Biochemist: The target is single-stranded DNA-binding protein from Gammaproteobacteria: MARGINKVILIGNVGVDPEVRYMPNGNAVTTLSIATSETWKDKQSGDKQERTEWHRVVCFNRLGEIAGEYVRKGSKLYVEGSLRTRKWQDQQGQERYTTEIVASDIQMLDGKGQANYPEEQSMSSQNTKTAKPSQGVAQDAFEELDDDIPF

The starting nanobody is: QVQLVESGGGPVEAGGSLRLSCAASGRTDSIKNMAWFRQAPGKEREFLSVLWLKIGSTSIADSVKGRFTMSRDPAKITVYLQMNGLKPEDTAVYYCAAVSRVLLSLSPRQEEVDDWGQGTQVTVSS

Structural biologist: The structures, and every verdict on whether binding rises, falls or holds, are computed rather than measured.

Biochemist: Numbering the nanobody sequentially, round one is p.Val102Ile/p.Leu104Tyr in CDR3. Val102 rests on target Tyr70, and Leu104 on target Ile66, Ile106 and Met108. True or false: the pair strengthens binding.

Structural biologist: False; predicted binding gets weaker, and the variant has no reliable placement. Larger side chains may crowd this hydrophobic patch, though neither edit can be blamed alone.

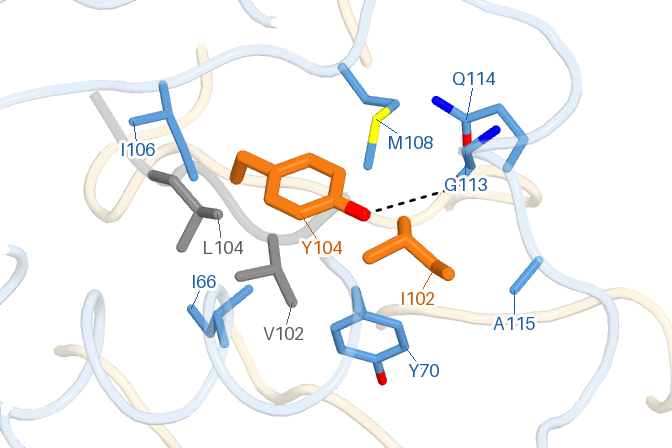
Edits p.Val102Ile/p.Leu104Tyr near target Ile66, Tyr70, Ile106 and Met108, with old side chains gray, new ones orange and target residues blue. Each close-up shows one of several predicted models, with close polar atoms joined by dashes; the text goes by what most predictions agree on, which may be fewer bonds.

Biochemist: In CDR2, Lys54 lies against target Glu69 and Tyr70, forming a salt bridge with the glutamate. How does binding shift, if at all, with p.Lys54Arg?

Structural biologist: The prediction shifts upward, making this the baseline. Arg54 keeps the Tyr70 contact without the salt bridge, and binder Ile55 loses touch with target Glu65. The flat guanidinium may suit the aromatic ring, but the contacts don't really explain the gain.

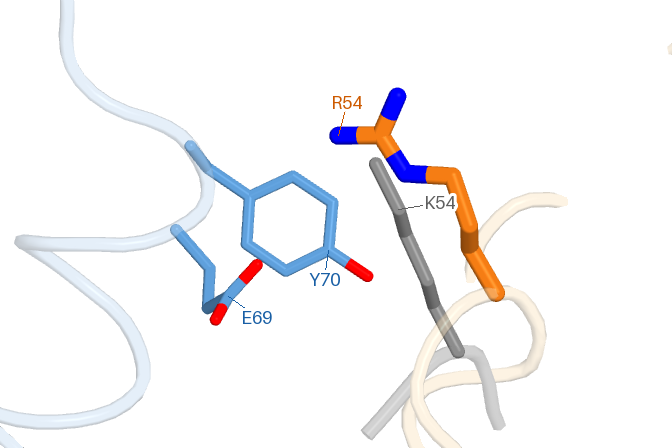
Edit p.Lys54Arg beside target Glu69 and Tyr70.

Biochemist: Neighboring Ile55 now sits against target Glu69 and Tyr70. Should p.Ile55Arg bind worse than the baseline?

Structural biologist: Yes, far worse by prediction, with no dependable pose. Despite the nearby glutamates, this spot on the target helix probably prefers a compact hydrophobic group to a long, charged one.

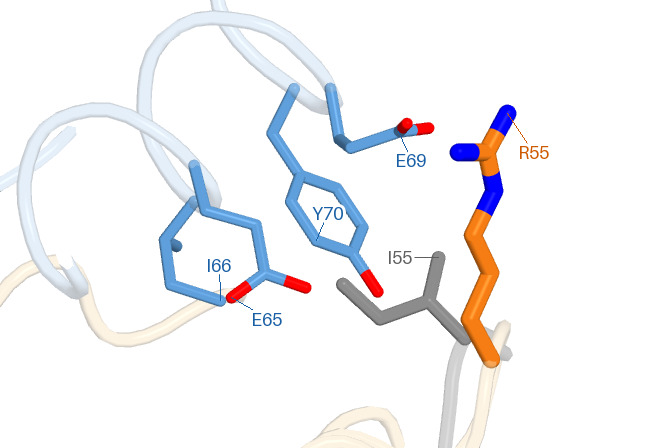
Edit p.Ile55Arg laid onto the earlier pose, near target Glu65, Ile66, Glu69 and Tyr70.

Biochemist: Arg54 contacts target Tyr70, while binder Ser57 hydrogen-bonds to target Arg62 and Glu65. Does p.Arg54Val/p.Ser57Arg make a better or a worse binder?

Structural biologist: A much worse one, as modelled, and its position on the target is uncertain. Valine may fall short of Tyr70, or the new arginine may repel Arg62; this round can't separate them.

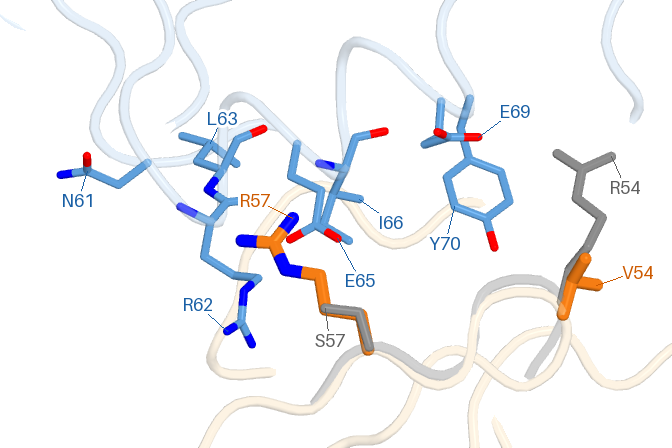
Edits p.Arg54Val/p.Ser57Arg laid onto the earlier pose, near target Arg62, Glu65, Glu69 and Tyr70.

Biochemist: Ser107, in CDR3, has no consistent target contact. True or false: p.Ser107Asn strengthens binding.

Structural biologist: False; predicted binding is essentially unchanged, so serine stays. Asparagine finds no lasting partner either, which probably explains why the swap matters so little.

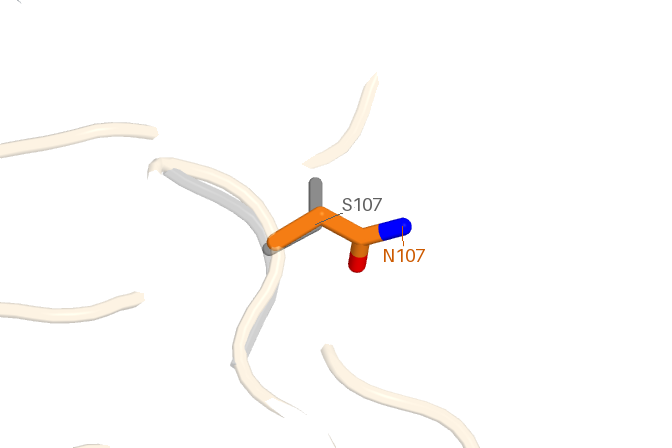
Edit p.Ser107Asn, with no target residue close enough to draw.

Biochemist: Back to Ile55, on target Glu69 and Tyr70. Which way, if any, does p.Ile55Phe move binding?

Structural biologist: Sharply downward in the prediction, with no convincing docked arrangement. Since both arginine and phenylalanine do badly, hydrophobicity alone seems insufficient; isoleucine's size and branched shape probably matter.

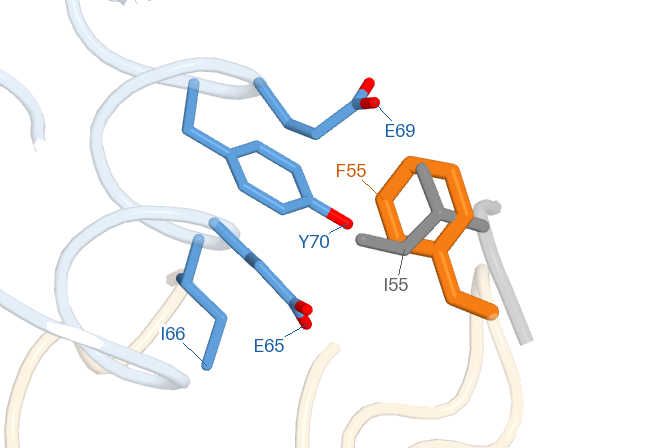
Edit p.Ile55Phe near target Glu65, Ile66, Glu69 and Tyr70.

Biochemist: And p.Arg54Tyr, replacing the arginine that leans on target Tyr70? Should that bind worse than the baseline?

Structural biologist: Yes, it is expected to bind far worse, and the baseline stands. No trustworthy pose emerges, so there are no contacts to say why tyrosine fares poorly in this design.

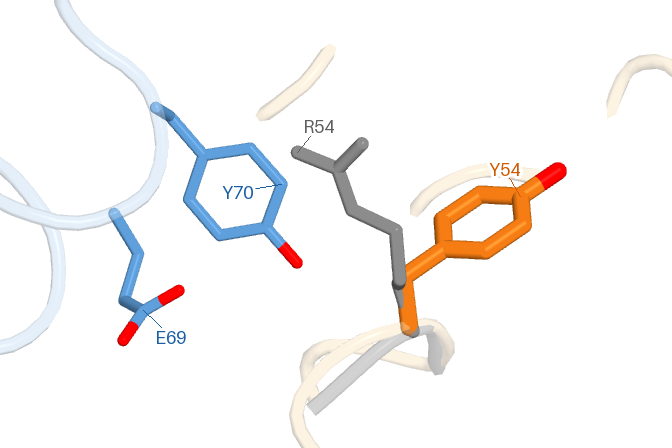
Edit p.Arg54Tyr laid onto the earlier pose, beside target Glu69 and Tyr70.

Biochemist: Glu112, in the binder's CDR3, makes no stable contact with the target. Better or worse with p.Glu112Arg?

Structural biologist: A better binder, by prediction, and the new baseline. Arg112 forms a salt bridge with target Glu80 and both packs against and hydrogen-bonds to target Tyr78. The pose moves: binder Arg101 meets target Gln107 and Leu109, and binder Val102 pairs backbones with target Met108, while Ser57 gives up its bond to Glu65. Reversing the charge near Glu80 likely helps CDR3 settle against the target's strands.

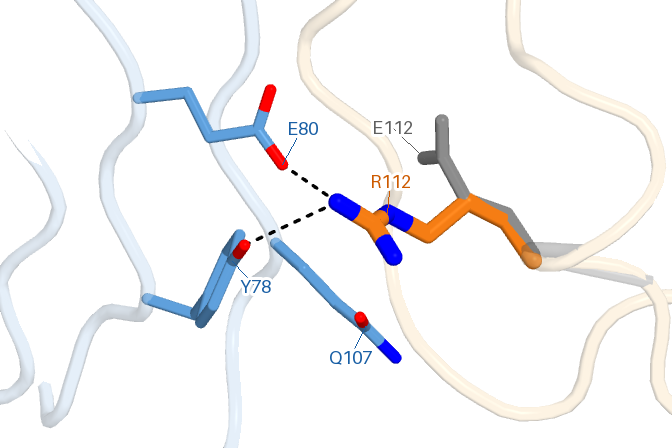
Edit p.Glu112Arg with target Tyr78, Glu80 and Gln107.

Biochemist: Take that arginine, engaged with target Tyr78 and Glu80. True or false: p.Arg112Leu strengthens binding.

Structural biologist: False; computed binding gets weaker. Leucine only grazes target Gln107, the pose moves again, and the newly gained Arg101 contacts and Val102 backbone bond disappear. That suggests the arginine's charge and reach help hold the wider loop in place.

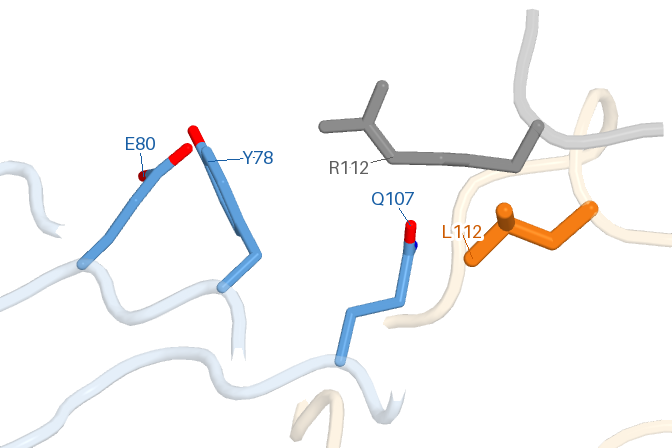
Edit p.Arg112Leu with target Tyr78, Glu80 and Gln107.

Biochemist: In the baseline carrying Arg112, Arg54 touches target Tyr70 and hydrogen-bonds to the backbone of target Glu69. How does p.Arg54Tyr shift binding here?

Structural biologist: It doesn't shift appreciably in the prediction, and arginine is retained. Tyrosine keeps the Tyr70 contact but not the hydrogen bond. The same edit was very costly earlier, so perhaps a better anchored CDR3 makes this position more forgiving.

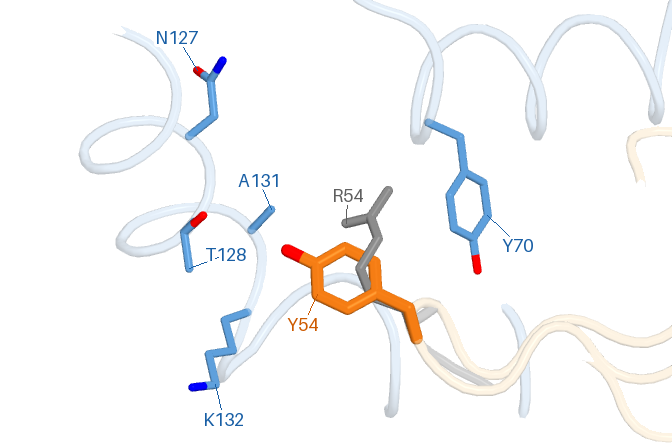
Edit p.Arg54Tyr near target Tyr70.

Biochemist: Val99, early in CDR3, has no persistent contact with the target. Should p.Val99Thr bind worse than the baseline?

Structural biologist: No, it is predicted to bind better, and it is carried forward. Thr99 has no steady contact either, but binder Arg112 gains a hydrogen bond to target Gln107. A hydroxyl on a similarly shaped side chain might adjust the loop; any such effect is indirect.

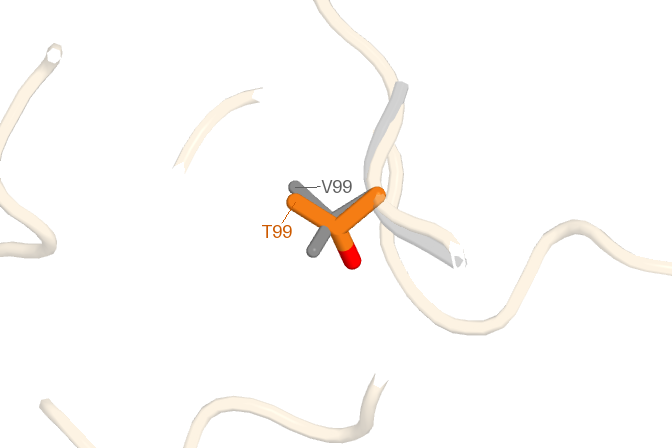
Edit p.Val99Thr, with no target residue near enough to show.

Biochemist: Binder Ser105 nestles against target Asp105 and hydrogen-bonds to it, while binder Arg112 bonds to target Glu80 and Gln107. Is p.Ser105Phe/p.Arg112Gln a better or a worse binder?

Structural biologist: Far worse, as computed. Phe105 lies along target Asp105, Ile106 and Gln107 without serine's hydrogen bond, and Gln112 holds on to nothing consistently. The pose changes, restoring Ser57's bond to Glu65 but costing Val102 its backbone bond, binder Leu103 its contact with target Gln107, and Leu104 its contact with target Ala67. Either lost polar anchor could be responsible.

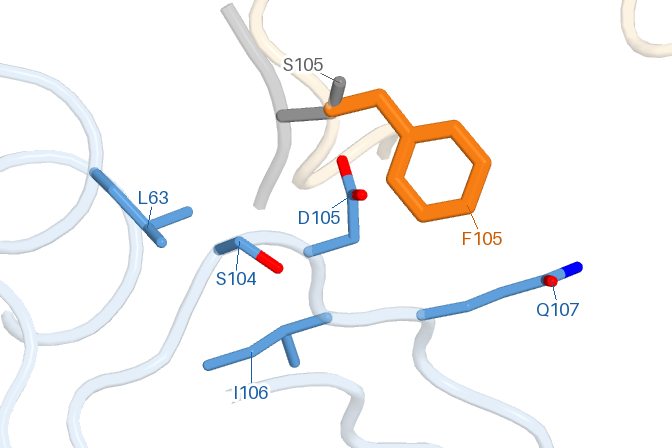
Edit p.Ser105Phe near target Leu63, Asp105, Ile106 and Gln107.

Biochemist: Now the same serine alone, with its hydrogen bond to target Asp105. True or false: p.Ser105Tyr strengthens binding.

Structural biologist: False; modelled binding gets much weaker, and no clear pose is found. Tyrosine has a hydroxyl too, but at the end of a bulky ring. I infer that this position needs a small donor close to the target strand.

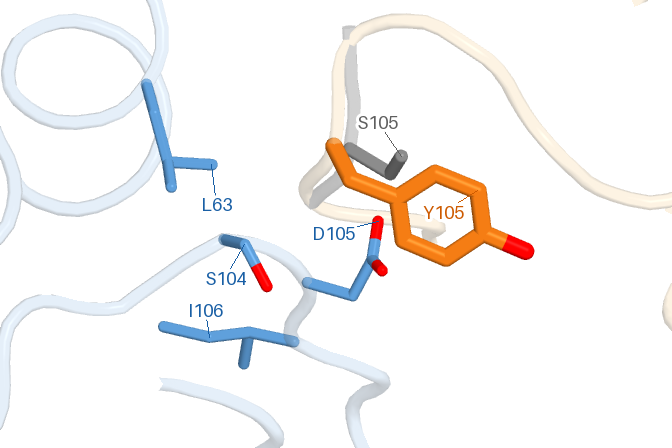
Edit p.Ser105Tyr near target Leu63, Ser104, Asp105 and Ile106.

Biochemist: Binder Leu53 just brushes target Tyr70, and Arg101 now only skims target Gln107, Met108 and Leu109. How does binding respond to p.Leu53Asp/p.Arg101Thr?

Structural biologist: It shifts upward in the prediction, and both edits join the baseline. Asp53 remains marginal to Tyr70, whereas Thr101 hydrogen-bonds to Gln107 and packs against target Lys112. Arg54 adds a backbone hydrogen bond with Tyr70, though Leu104 loses Ile66. A short, neutral polar residue may suit a site beside lysine, but the credit can't be divided between the edits.

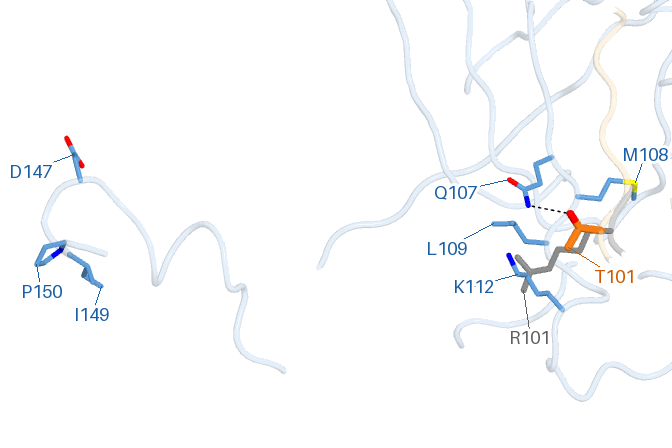
Edit p.Arg101Thr near target Gln107, Met108, Leu109 and Lys112.

Biochemist: Binder Ser57 hydrogen-bonds to target Arg62. Should p.Ser57Asp bind worse than the baseline?

Structural biologist: No, it is expected to bind about the same, so serine remains. Asp57 makes a salt bridge with Arg62, and Leu104 regains Ile66, while binder Leu106 loses target Leu63. The charge pair may add little over a hydrogen bond once the cost of shedding water is paid.

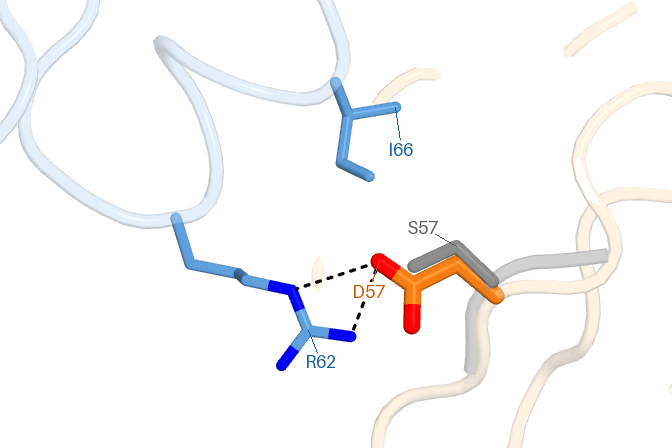
Edit p.Ser57Asp with target Arg62 and Ile66.

Biochemist: Binder Arg112 now rests on target Tyr78, hydrogen-bonds to it and to Gln107, and pairs with Glu80. Does p.Arg112Leu make this baseline better or worse?

Structural biologist: Much worse, according to the prediction. Leucine again scarcely reaches Gln107. Thr101 and Leu103 also lose their hold on Gln107, and Val102 its backbone bond to Met108, reinforcing the idea that the arginine supports the loop's other contacts.

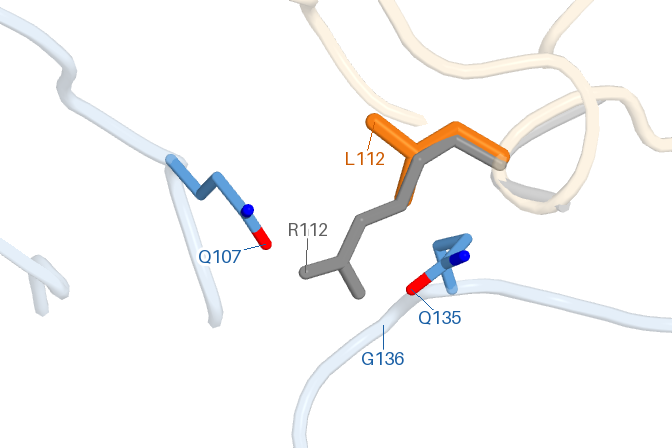
Edit p.Arg112Leu near target Gln107.

Biochemist: Which design comes out best overall?

Structural biologist: The one carrying p.Leu53Asp/p.Lys54Arg/p.Val99Thr/p.Arg101Thr/p.Glu112Arg, predicted to bind far better than the start, with a confidently modelled interface: QVQLVESGGGPVEAGGSLRLSCAASGRTDSIKNMAWFRQAPGKEREFLSVLWDRIGSTSIADSVKGRFTMSRDPAKITVYLQMNGLKPEDTAVYYCAATSTVLLSLSPRQERVDDWGQGTQVTVSS

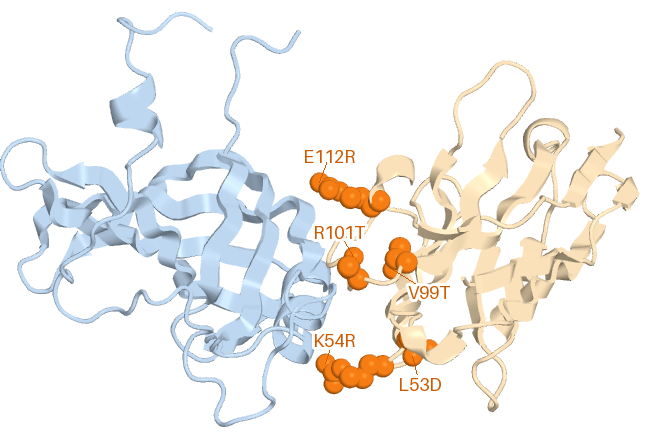
The whole final complex, with the target pale blue, the binder pale orange and side chains that differ from the start as orange spheres.

Biochemist: So what does this target want from a binder?

Structural biologist: The predictions favor a hydrophobic center with polar anchors around it. On the target's helical side, binder Trp52 covers Ile66 and Tyr70, Ile55 meets Glu69 and Tyr70, and Leu106 lies on Arg62 and Leu63. Arginine is favored at binder position 54, against Tyr70, although tyrosine is comparable in a design with Arg112. Serine or aspartate at binder position 57 serves target Arg62.

Along the target strand, binder Val102 and Leu104 make backbone hydrogen bonds with Met108 and Ile106, while their aliphatic side chains pack on Tyr70 and Met108. Small hydroxyl residues fit nearby: binder Ser105 for target Asp105, and Thr101, tested only alongside Asp53, for target Gln107. Threonine at binder position 99 seems to help indirectly. The target's acidic patch favors arginines, with binder Arg109 bridging to Glu80 and Asp105, and binder Arg112 engaging Glu80, Tyr78 and Gln107.

The predictions argue against arginine or phenylalanine at binder position 55, an aromatic ring at 105, enlarging 102 and 104 together, combining Val54 with Arg57, and giving up the long, positively charged side chain at 112.